# Fitting an antibody Fv to ribosomal protein L27

The site on fabid 60S ribosomal protein L27 posed a mixed chemical problem. Aliphatic, aromatic and methionine side chains lay among charged residues and backbone polar groups, mostly on loops, so a binder had to accommodate both oily and polar surface.

Target sequence: MVKFLKPNKAVVMLQGRFAGRKAVIIRSFDEGTRDRPYGHCLVAGISKYPSKVIRKDSAKKTAKKSRVKAFIKLVNYTHVMPTRYTLDVDLKEVVTPDVLVSKDKKVTAAKETKKRLEERFKSGKNRWFFSKLRF

Starting Fv: VH: QVQLVQSGAEVKKPGASVKVSCKASGYTFTNYPINWVRQATGQGLEWMGWIVPSIGLVGYAQKFQGRVTMTRNTSISTAYMELSSLRSEDTAVYYCARGLSPRYYETLAYWGQGTTVTVSS VL: QSVLTQPPSVSAAPGQKVTISCSGSSSNIGDFGVSWYQQLPGTAPKLLIYDNNKRPSGIPDRFSGSKSGTSATLGITGLQTGDEADYYCGTAVDGPFPSLVFGGGTKLTVL

Structure prediction before any mutation:
Amino acid sequence: MVKFLKPNKAVVMLQGRFAGRKAVIIRSFDEGTRDRPYGHCLVAGISKYPSKVIRKDSAKKTAKKSRVKAFIKLVNYTHVMPTRYTLDVDLKEVVTPDVLVSKDKKVTAAKETKKRLEERFKSGKNRWFFSKLRF
Amino acid sequence: QVQLVQSGAEVKKPGASVKVSCKASGYTFTNYPINWVRQATGQGLEWMGWIVPSIGLVGYAQKFQGRVTMTRNTSISTAYMELSSLRSEDTAVYYCARGLSPRYYETLAYWGQGTTVTVSS
Amino acid sequence: QSVLTQPPSVSAAPGQKVTISCSGSSSNIGDFGVSWYQQLPGTAPKLLIYDNNKRPSGIPDRFSGSKSGTSATLGITGLQTGDEADYYCGTAVDGPFPSLVFGGGTKLTVL
């Protein structure tokens, strides 16, 4: 049960503006923190998914289709659904709880998160994570 | 206190469909998946699937894929399970159930009273 | 055809101890916590044990659970005639999203 809410686990957001979006757990706080005395996690996720890229596309068209928009959020465990999938993109140093306190730090962290996610998408790995969830 | 109240017993002919409802109260309906489990007379529990009410995400057991549809109406805190192309072996008591907590979604702590569905020719 | 294997029946006298086994695999019990359910005749299942060995509020401590490798065990001490019921183990199965599986059930008779 607790295995599902670990760093590098992919989750689906259940509530809020990003409901239905895929995210990855960067850090878990199973015992909570002083400010949030309940189980919660720091996630980085996709607010805008990349488009399908095909071999005949030009380099310019491929770059445009490969764009990702990212979000960073602290979420209650009740607001995520864990999956079996993992995403091992290293975001620990970029995405920390303290970046959420400052608009400047959040913007900077989101830009670097976007860059790393786009690089992973272009590699062809983790295709499930970069696809919209179908219902 | 958490309650799950299901719709009444159904009698159906083979080939028909049945839709069972499950009304939740005593908690925030959209925070927890609803599971559906059935039990044929004298037999064990069989998991059918779940639905995440907030976004409508479903997961079906392979056995029921293609015949089961799980839906919800969040404005009335109600989940639904519809089983089509009914056969006599679908005669069972159908339960809805909710997990214990966010960490223990798979631990079914709260159960509806059950809905008997009889499929007879 | 249950993924989790339980004995079909067990029996013991009032006041005695009984154990009920549940055998699975590395992809279910090996990786996930085990729950136990009691089903009295004509009623819905009731959660007795979760996460291998934890009791929900209101479950007496004469019910206990354990897990070793890919097997789990429910223990019941001080047997009472009211314990006569069907008992099911349950756990998650690895997949894109967690899915659930139950044992075939064990009928406990108190003689």

HC and LC denote the binder's heavy and light chains, numbered sequentially along each chain. All structures and binding changes came from a model's assessment of each variant's interface, not from measurement.

## 1. HC p.Trp50Val and p.Ser54Leu

Together, HC p.Trp50Val and p.Ser54Leu gave a poorer predicted binder than the starting design. The tryptophan had rested on target Met81, and the serine had hydrogen-bonded to the backbone of target Leu14. The variant had no reliable binding pose, and this pairing could not apportion the loss.

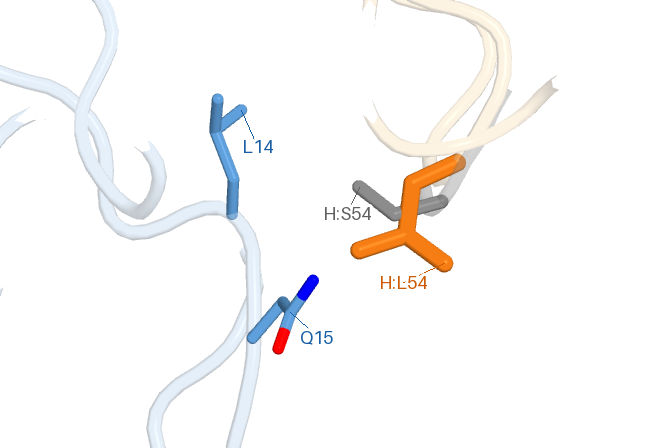
HC p.Ser54Leu beside target Leu14 and Gln15, with the old side chain gray, the new one orange and target residues blue. In every panel, a dashed line is a polar contact in that particular model; the text follows the consensus of the predictions, so the two can differ.

## 2. HC p.Val52Lys

HC p.Val52Lys was predicted to be damaging. Valine had made a nonpolar contact with target Leu14, whereas the lysine variant could not be placed with confidence. A long, charged side chain probably suited this oily spot poorly.

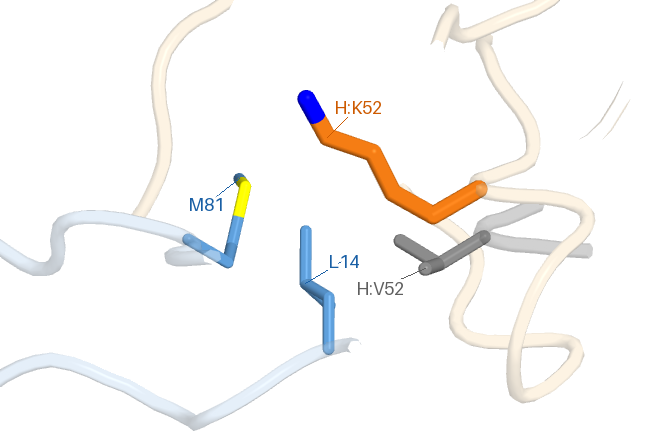
HC p.Val52Lys near target Leu14 and Met81.

## 3. HC p.Ile55Asn

With HC p.Ile55Asn, predicted affinity was lower. Isoleucine had covered target Ala19, Gly20 and Phe135, and the complex became uncertain without it. Although similar in size, asparagine carries an amide that was probably costly to bury there.

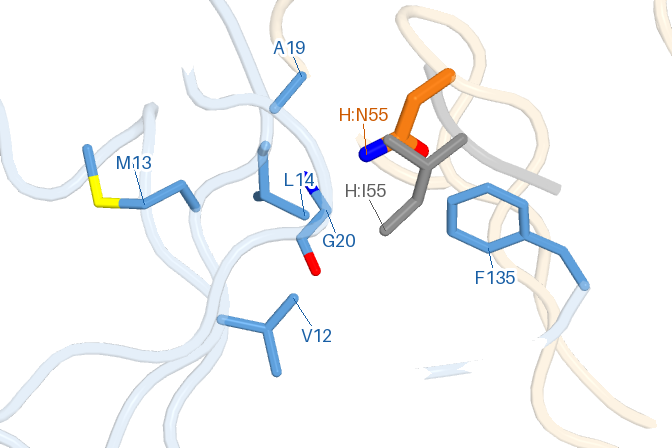
HC p.Ile55Asn with target Leu14, Ala19, Gly20 and Phe135.

## 4. HC p.Ser54Pro

HC p.Ser54Pro was predicted to be tolerated, but brought no gain and was not kept. Serine's hydrogen bond to the target Leu14 backbone gave way to proline packing against the same residue, apparently an even trade.

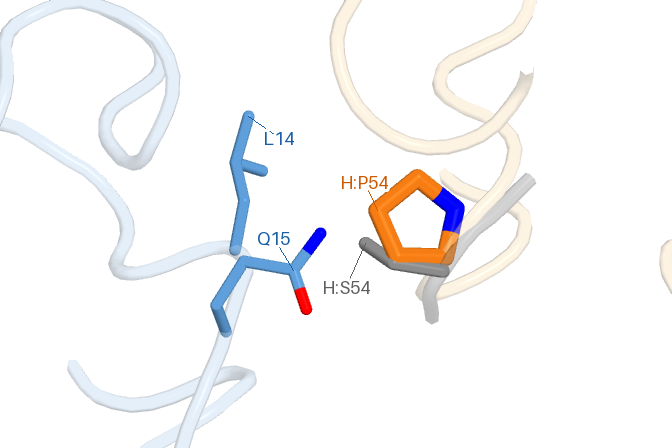
HC p.Ser54Pro beside target Leu14 and Gln15.

## 5. HC p.Val52Ala and p.Leu57Phe

Combining HC p.Val52Ala with p.Leu57Phe left predicted affinity about the same. Alanine only grazed target Leu14, where valine had packed, while phenylalanine retained leucine's contacts with target Leu133 and Phe135 and added Met81. HC Ile55 also lost target Ala19. Gains and losses may have cancelled, and neither substitution was retained.

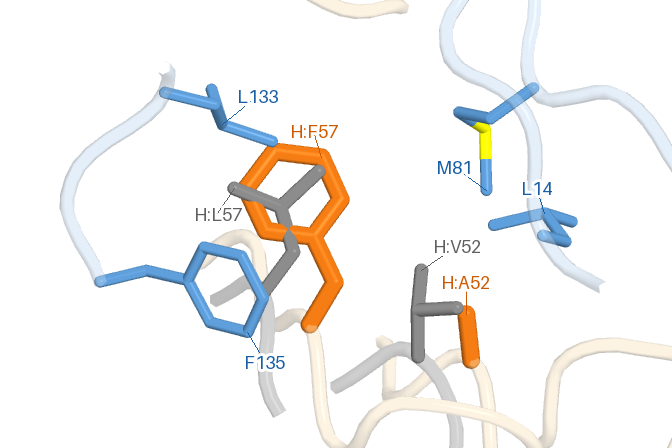
HC p.Val52Ala and p.Leu57Phe among target Leu14, Met81, Leu133 and Phe135.

## 6. HC p.Trp50Val

With HC p.Trp50Val alone, the modelled interface deteriorated. No dependable pose remained once the indole lying against target Met81 was gone. This substitution was therefore sufficient for a loss like that in variant 1, leaving the effect of HC p.Ser54Leu unknown.

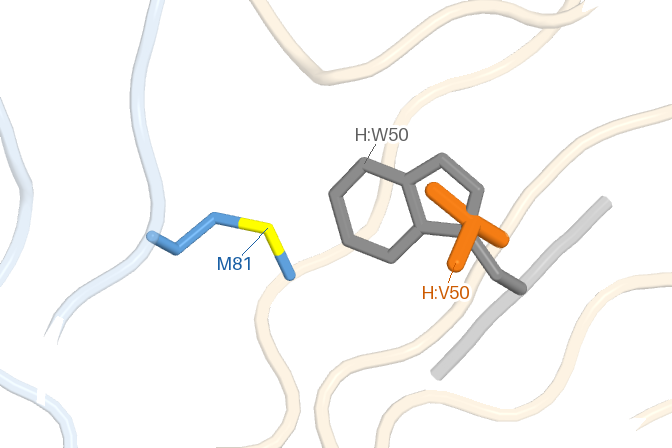
HC p.Trp50Val next to target Met81.

## 7. HC p.Thr30His

HC p.Thr30His was expected to have little effect on affinity and was not carried forward. Threonine had hydrogen-bonded to target Gln15 through both backbone and side chain. Histidine lost the backbone bond but kept a side-chain one and leaned against the glutamine, which may have compensated.

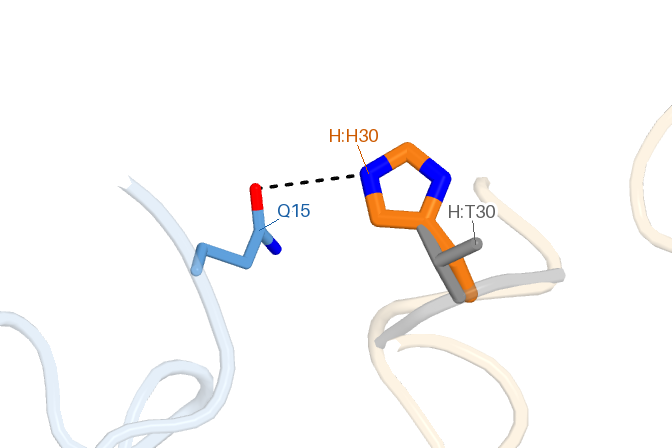
HC p.Thr30His next to target Gln15.

## 8. HC p.Ser54Asp

HC p.Ser54Asp was expected to reduce affinity. Serine had bonded to the target Leu14 backbone, but the aspartate variant yielded no trustworthy contacts. Because proline had given up that bond harmlessly, the likelier problem was a carboxylate close to backbone and nonpolar atoms.

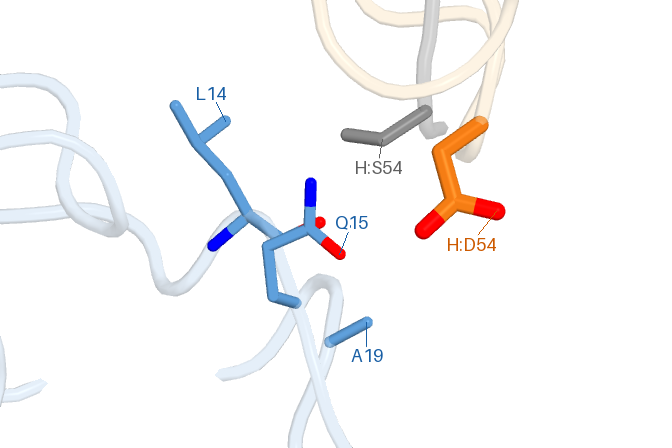
HC p.Ser54Asp near target Leu14, Gln15 and Ala19.

## 9. HC p.Trp50Ile

The HC p.Trp50Ile variant was a poorer predicted binder. As with valine, its position on the target was unresolved. Hydrophobicity alone seemed insufficient: target Met81 probably needed the broad aromatic face of tryptophan, a common partner for methionine sulfur.

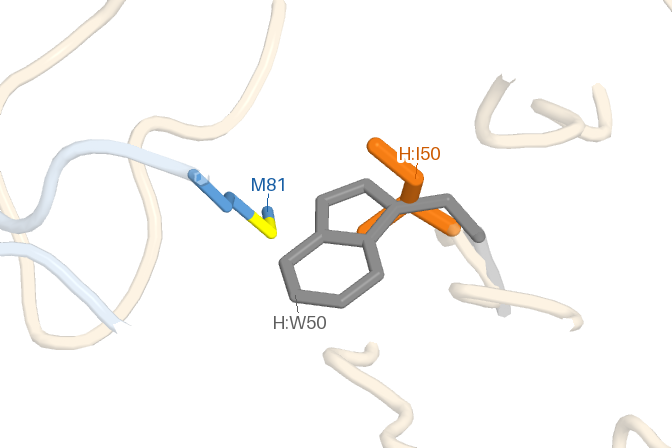
HC p.Trp50Ile next to target Met81.

## 10. LC p.Asp31Asn

LC p.Asp31Asn was predicted to be neutral and was not kept. Aspartate had formed a salt bridge and a backbone hydrogen bond with target Lys3, while asparagine merely brushed target Met1 and Val2. The charge pair apparently contributed little, perhaps because water competed for it.

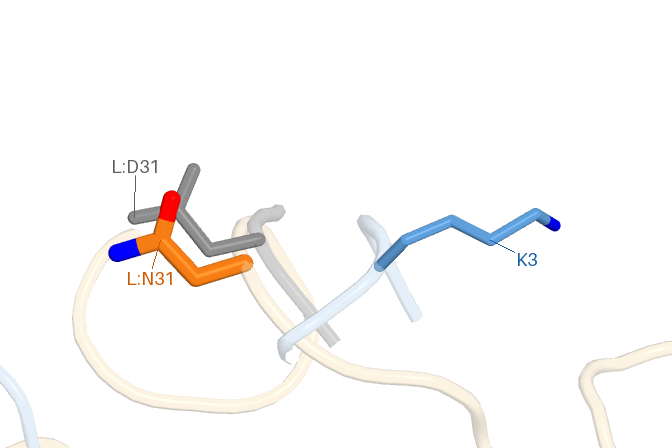
LC p.Asp31Asn beside target Lys3.

## 11. HC p.Leu57Gly and p.Tyr105Ala

HC p.Leu57Gly with p.Tyr105Ala lowered predicted affinity. Leucine had touched target Leu133 and Phe135, and tyrosine had lain against target Met81. Trimming both left no convincing complex, plausibly through lost packing, although neither substitution was tested alone.

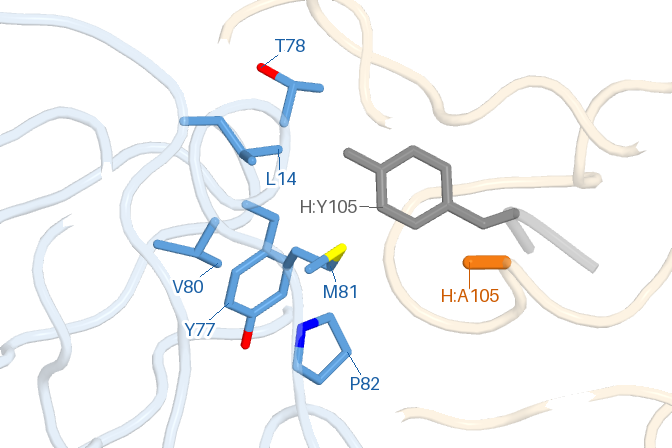
HC p.Tyr105Ala with target Tyr77, Thr78, Met81 and Pro82.

## 12. HC p.Gly56Asp

After HC p.Gly56Asp, the modelled interface deteriorated. Glycine had made no steady target contact and the variant's pose was uncertain, so contacts did not explain the result. CDR-H2 may have needed a backbone shape that glycine adopts more easily.

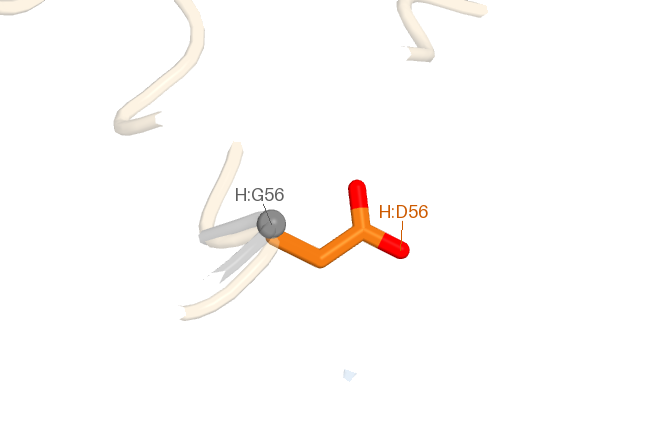
HC p.Gly56Asp, with no target residue close enough to be drawn.

## 13. LC p.Phe97Gln

LC p.Phe97Gln was predicted to be damaging. The phenyl ring had sat against target Val12, Met81 and Thr83, and no well-defined arrangement emerged without it. A flexible, polar glutamine presumably covered this largely nonpolar patch poorly.

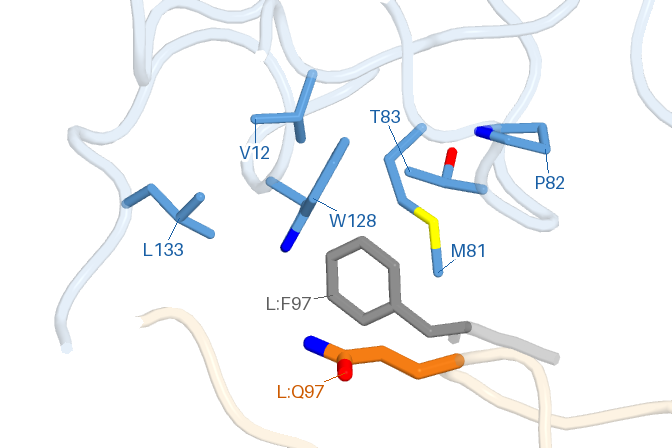
LC p.Phe97Gln, laid onto the earlier design's pose, near target Val12, Met81 and Thr83.

## 14. HC p.Ile55Gly

HC p.Ile55Gly produced a poorer predicted binder, leaving the starting Fv as the best design so far. Glycine removed the side chain that had met target Ala19, Gly20 and Phe135, and the pose became unreliable. Together with the asparagine variant, this suggested a need for nonpolar bulk.

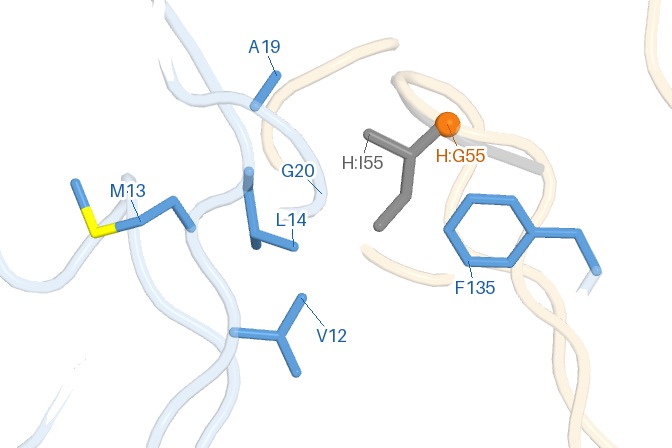
HC p.Ile55Gly, laid onto the earlier design's pose, near target Ala19, Gly20 and Phe135.

## 15. HC p.Glu106Trp

HC p.Glu106Trp was predicted to be advantageous, and this variant became the best design so far. The CDR-H3 glutamate had scarcely reached target Met1 and Phe4, whereas tryptophan packed against Phe4. Replacing a carboxylate with a large aromatic surface probably helped shield that ring from water.

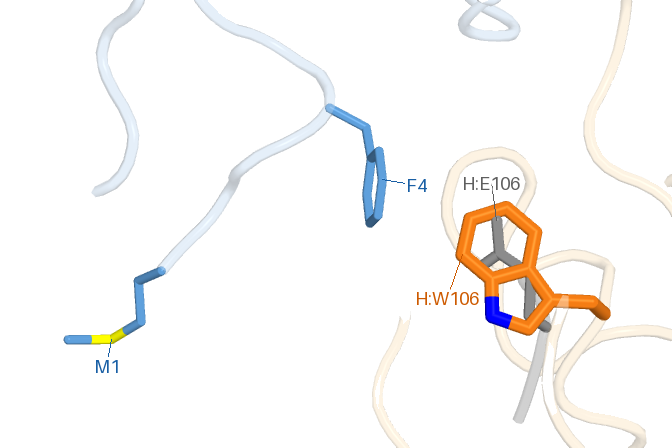
HC p.Glu106Trp beside target Met1 and Phe4.

## 16. LC p.Pro96Ile and p.Pro98Phe

Added to variant 15, LC p.Pro96Ile and p.Pro98Phe were expected to enhance affinity, and both were kept. Isoleucine preserved proline's backbone-to-backbone hydrogen bond with target Arg84 and gained packing against target Tyr85 and Trp128. LC Pro98 had only skimmed target Pro82 in variant 15, but phenylalanine engaged target Phe4, Pro82 and Thr83. Wider nonpolar coverage by CDR-L3 was a likely cause, though neither substitution could be credited alone.

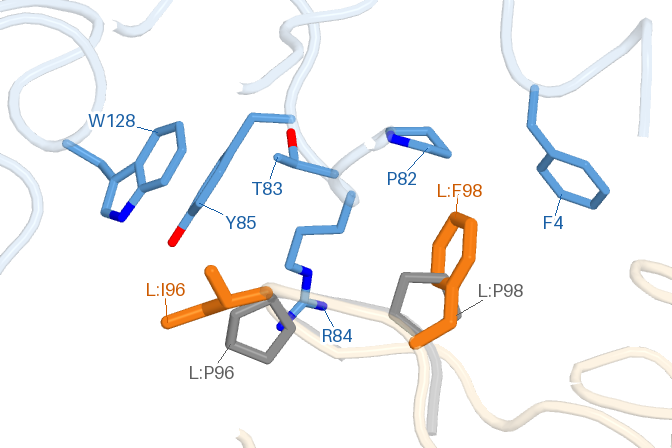
LC p.Pro96Ile and p.Pro98Phe among target Phe4, Pro82, Thr83, Arg84, Tyr85 and Trp128.

## 17. HC p.Tyr105Pro

When HC p.Tyr105Pro was added to variant 16, the modelled interface improved, and the substitution was kept. Tyrosine had contacted target Met81, while proline met target Phe4 instead. Elsewhere, HC Ser54 gained contact with target Gln15 and HC Leu57 lost target Leu133. Proline may have helped by enclosing Phe4 further or by stiffening CDR-H3.

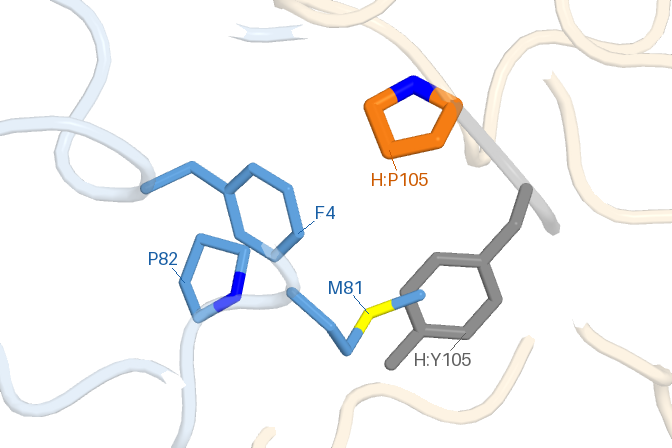
HC p.Tyr105Pro near target Phe4, Met81 and Pro82.

## The final design

Variant 17 was the best overall and a far better predicted binder than the start, with a confidently modelled interface. It carried HC p.Tyr105Pro and p.Glu106Trp with LC p.Pro96Ile and p.Pro98Phe.

Final Fv: VH: QVQLVQSGAEVKKPGASVKVSCKASGYTFTNYPINWVRQATGQGLEWMGWIVPSIGLVGYAQKFQGRVTMTRNTSISTAYMELSSLRSEDTAVYYCARGLSPRYPWTLAYWGQGTTVTVSS VL: QSVLTQPPSVSAAPGQKVTISCSGSSSNIGDFGVSWYQQLPGTAPKLLIYDNNKRPSGIPDRFSGSKSGTSATLGITGLQTGDEADYYCGTAVDGIFFSLVFGGGTKLTVL

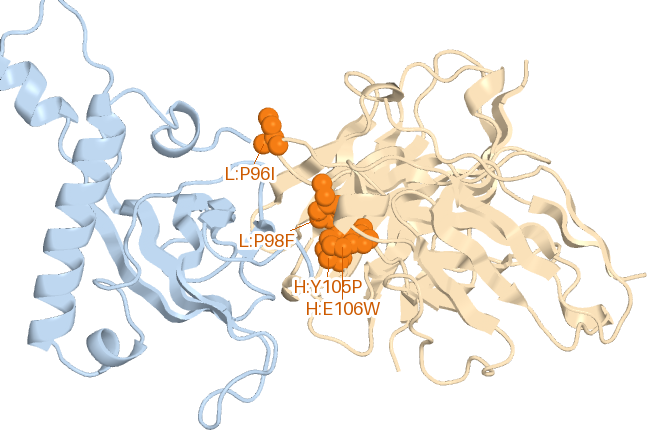
The whole final complex, with the target pale blue, the binder pale orange and side chains that differ from the start as orange spheres.

## What this target wanted from a binder

The predictions favored a nonpolar core: aromatic rings at HC 50 and LC 97 against target Met81, and aliphatic bulk at HC 55 beside target Phe135. Every gain included new packing on target Phe4, made by HC Trp106, HC Pro105 or LC Phe98. The last came paired with LC Ile96, which reached target Tyr85 and Trp128 while keeping the backbone bond to Arg84.

Several polar contacts, at HC 30, HC 54 and LC 31, could be traded without a predicted penalty. HC Pro102 against target Tyr77 and the HC Arg103 salt bridge to target Asp30 persisted but were never tested.

The predictions disfavored charge in CDR-H2 (lysine at HC 52, aspartate at HC 54 or 56), amides at HC 55 or LC 97, smaller side chains at HC 50 or 55, and trimming HC 57 and 105 together.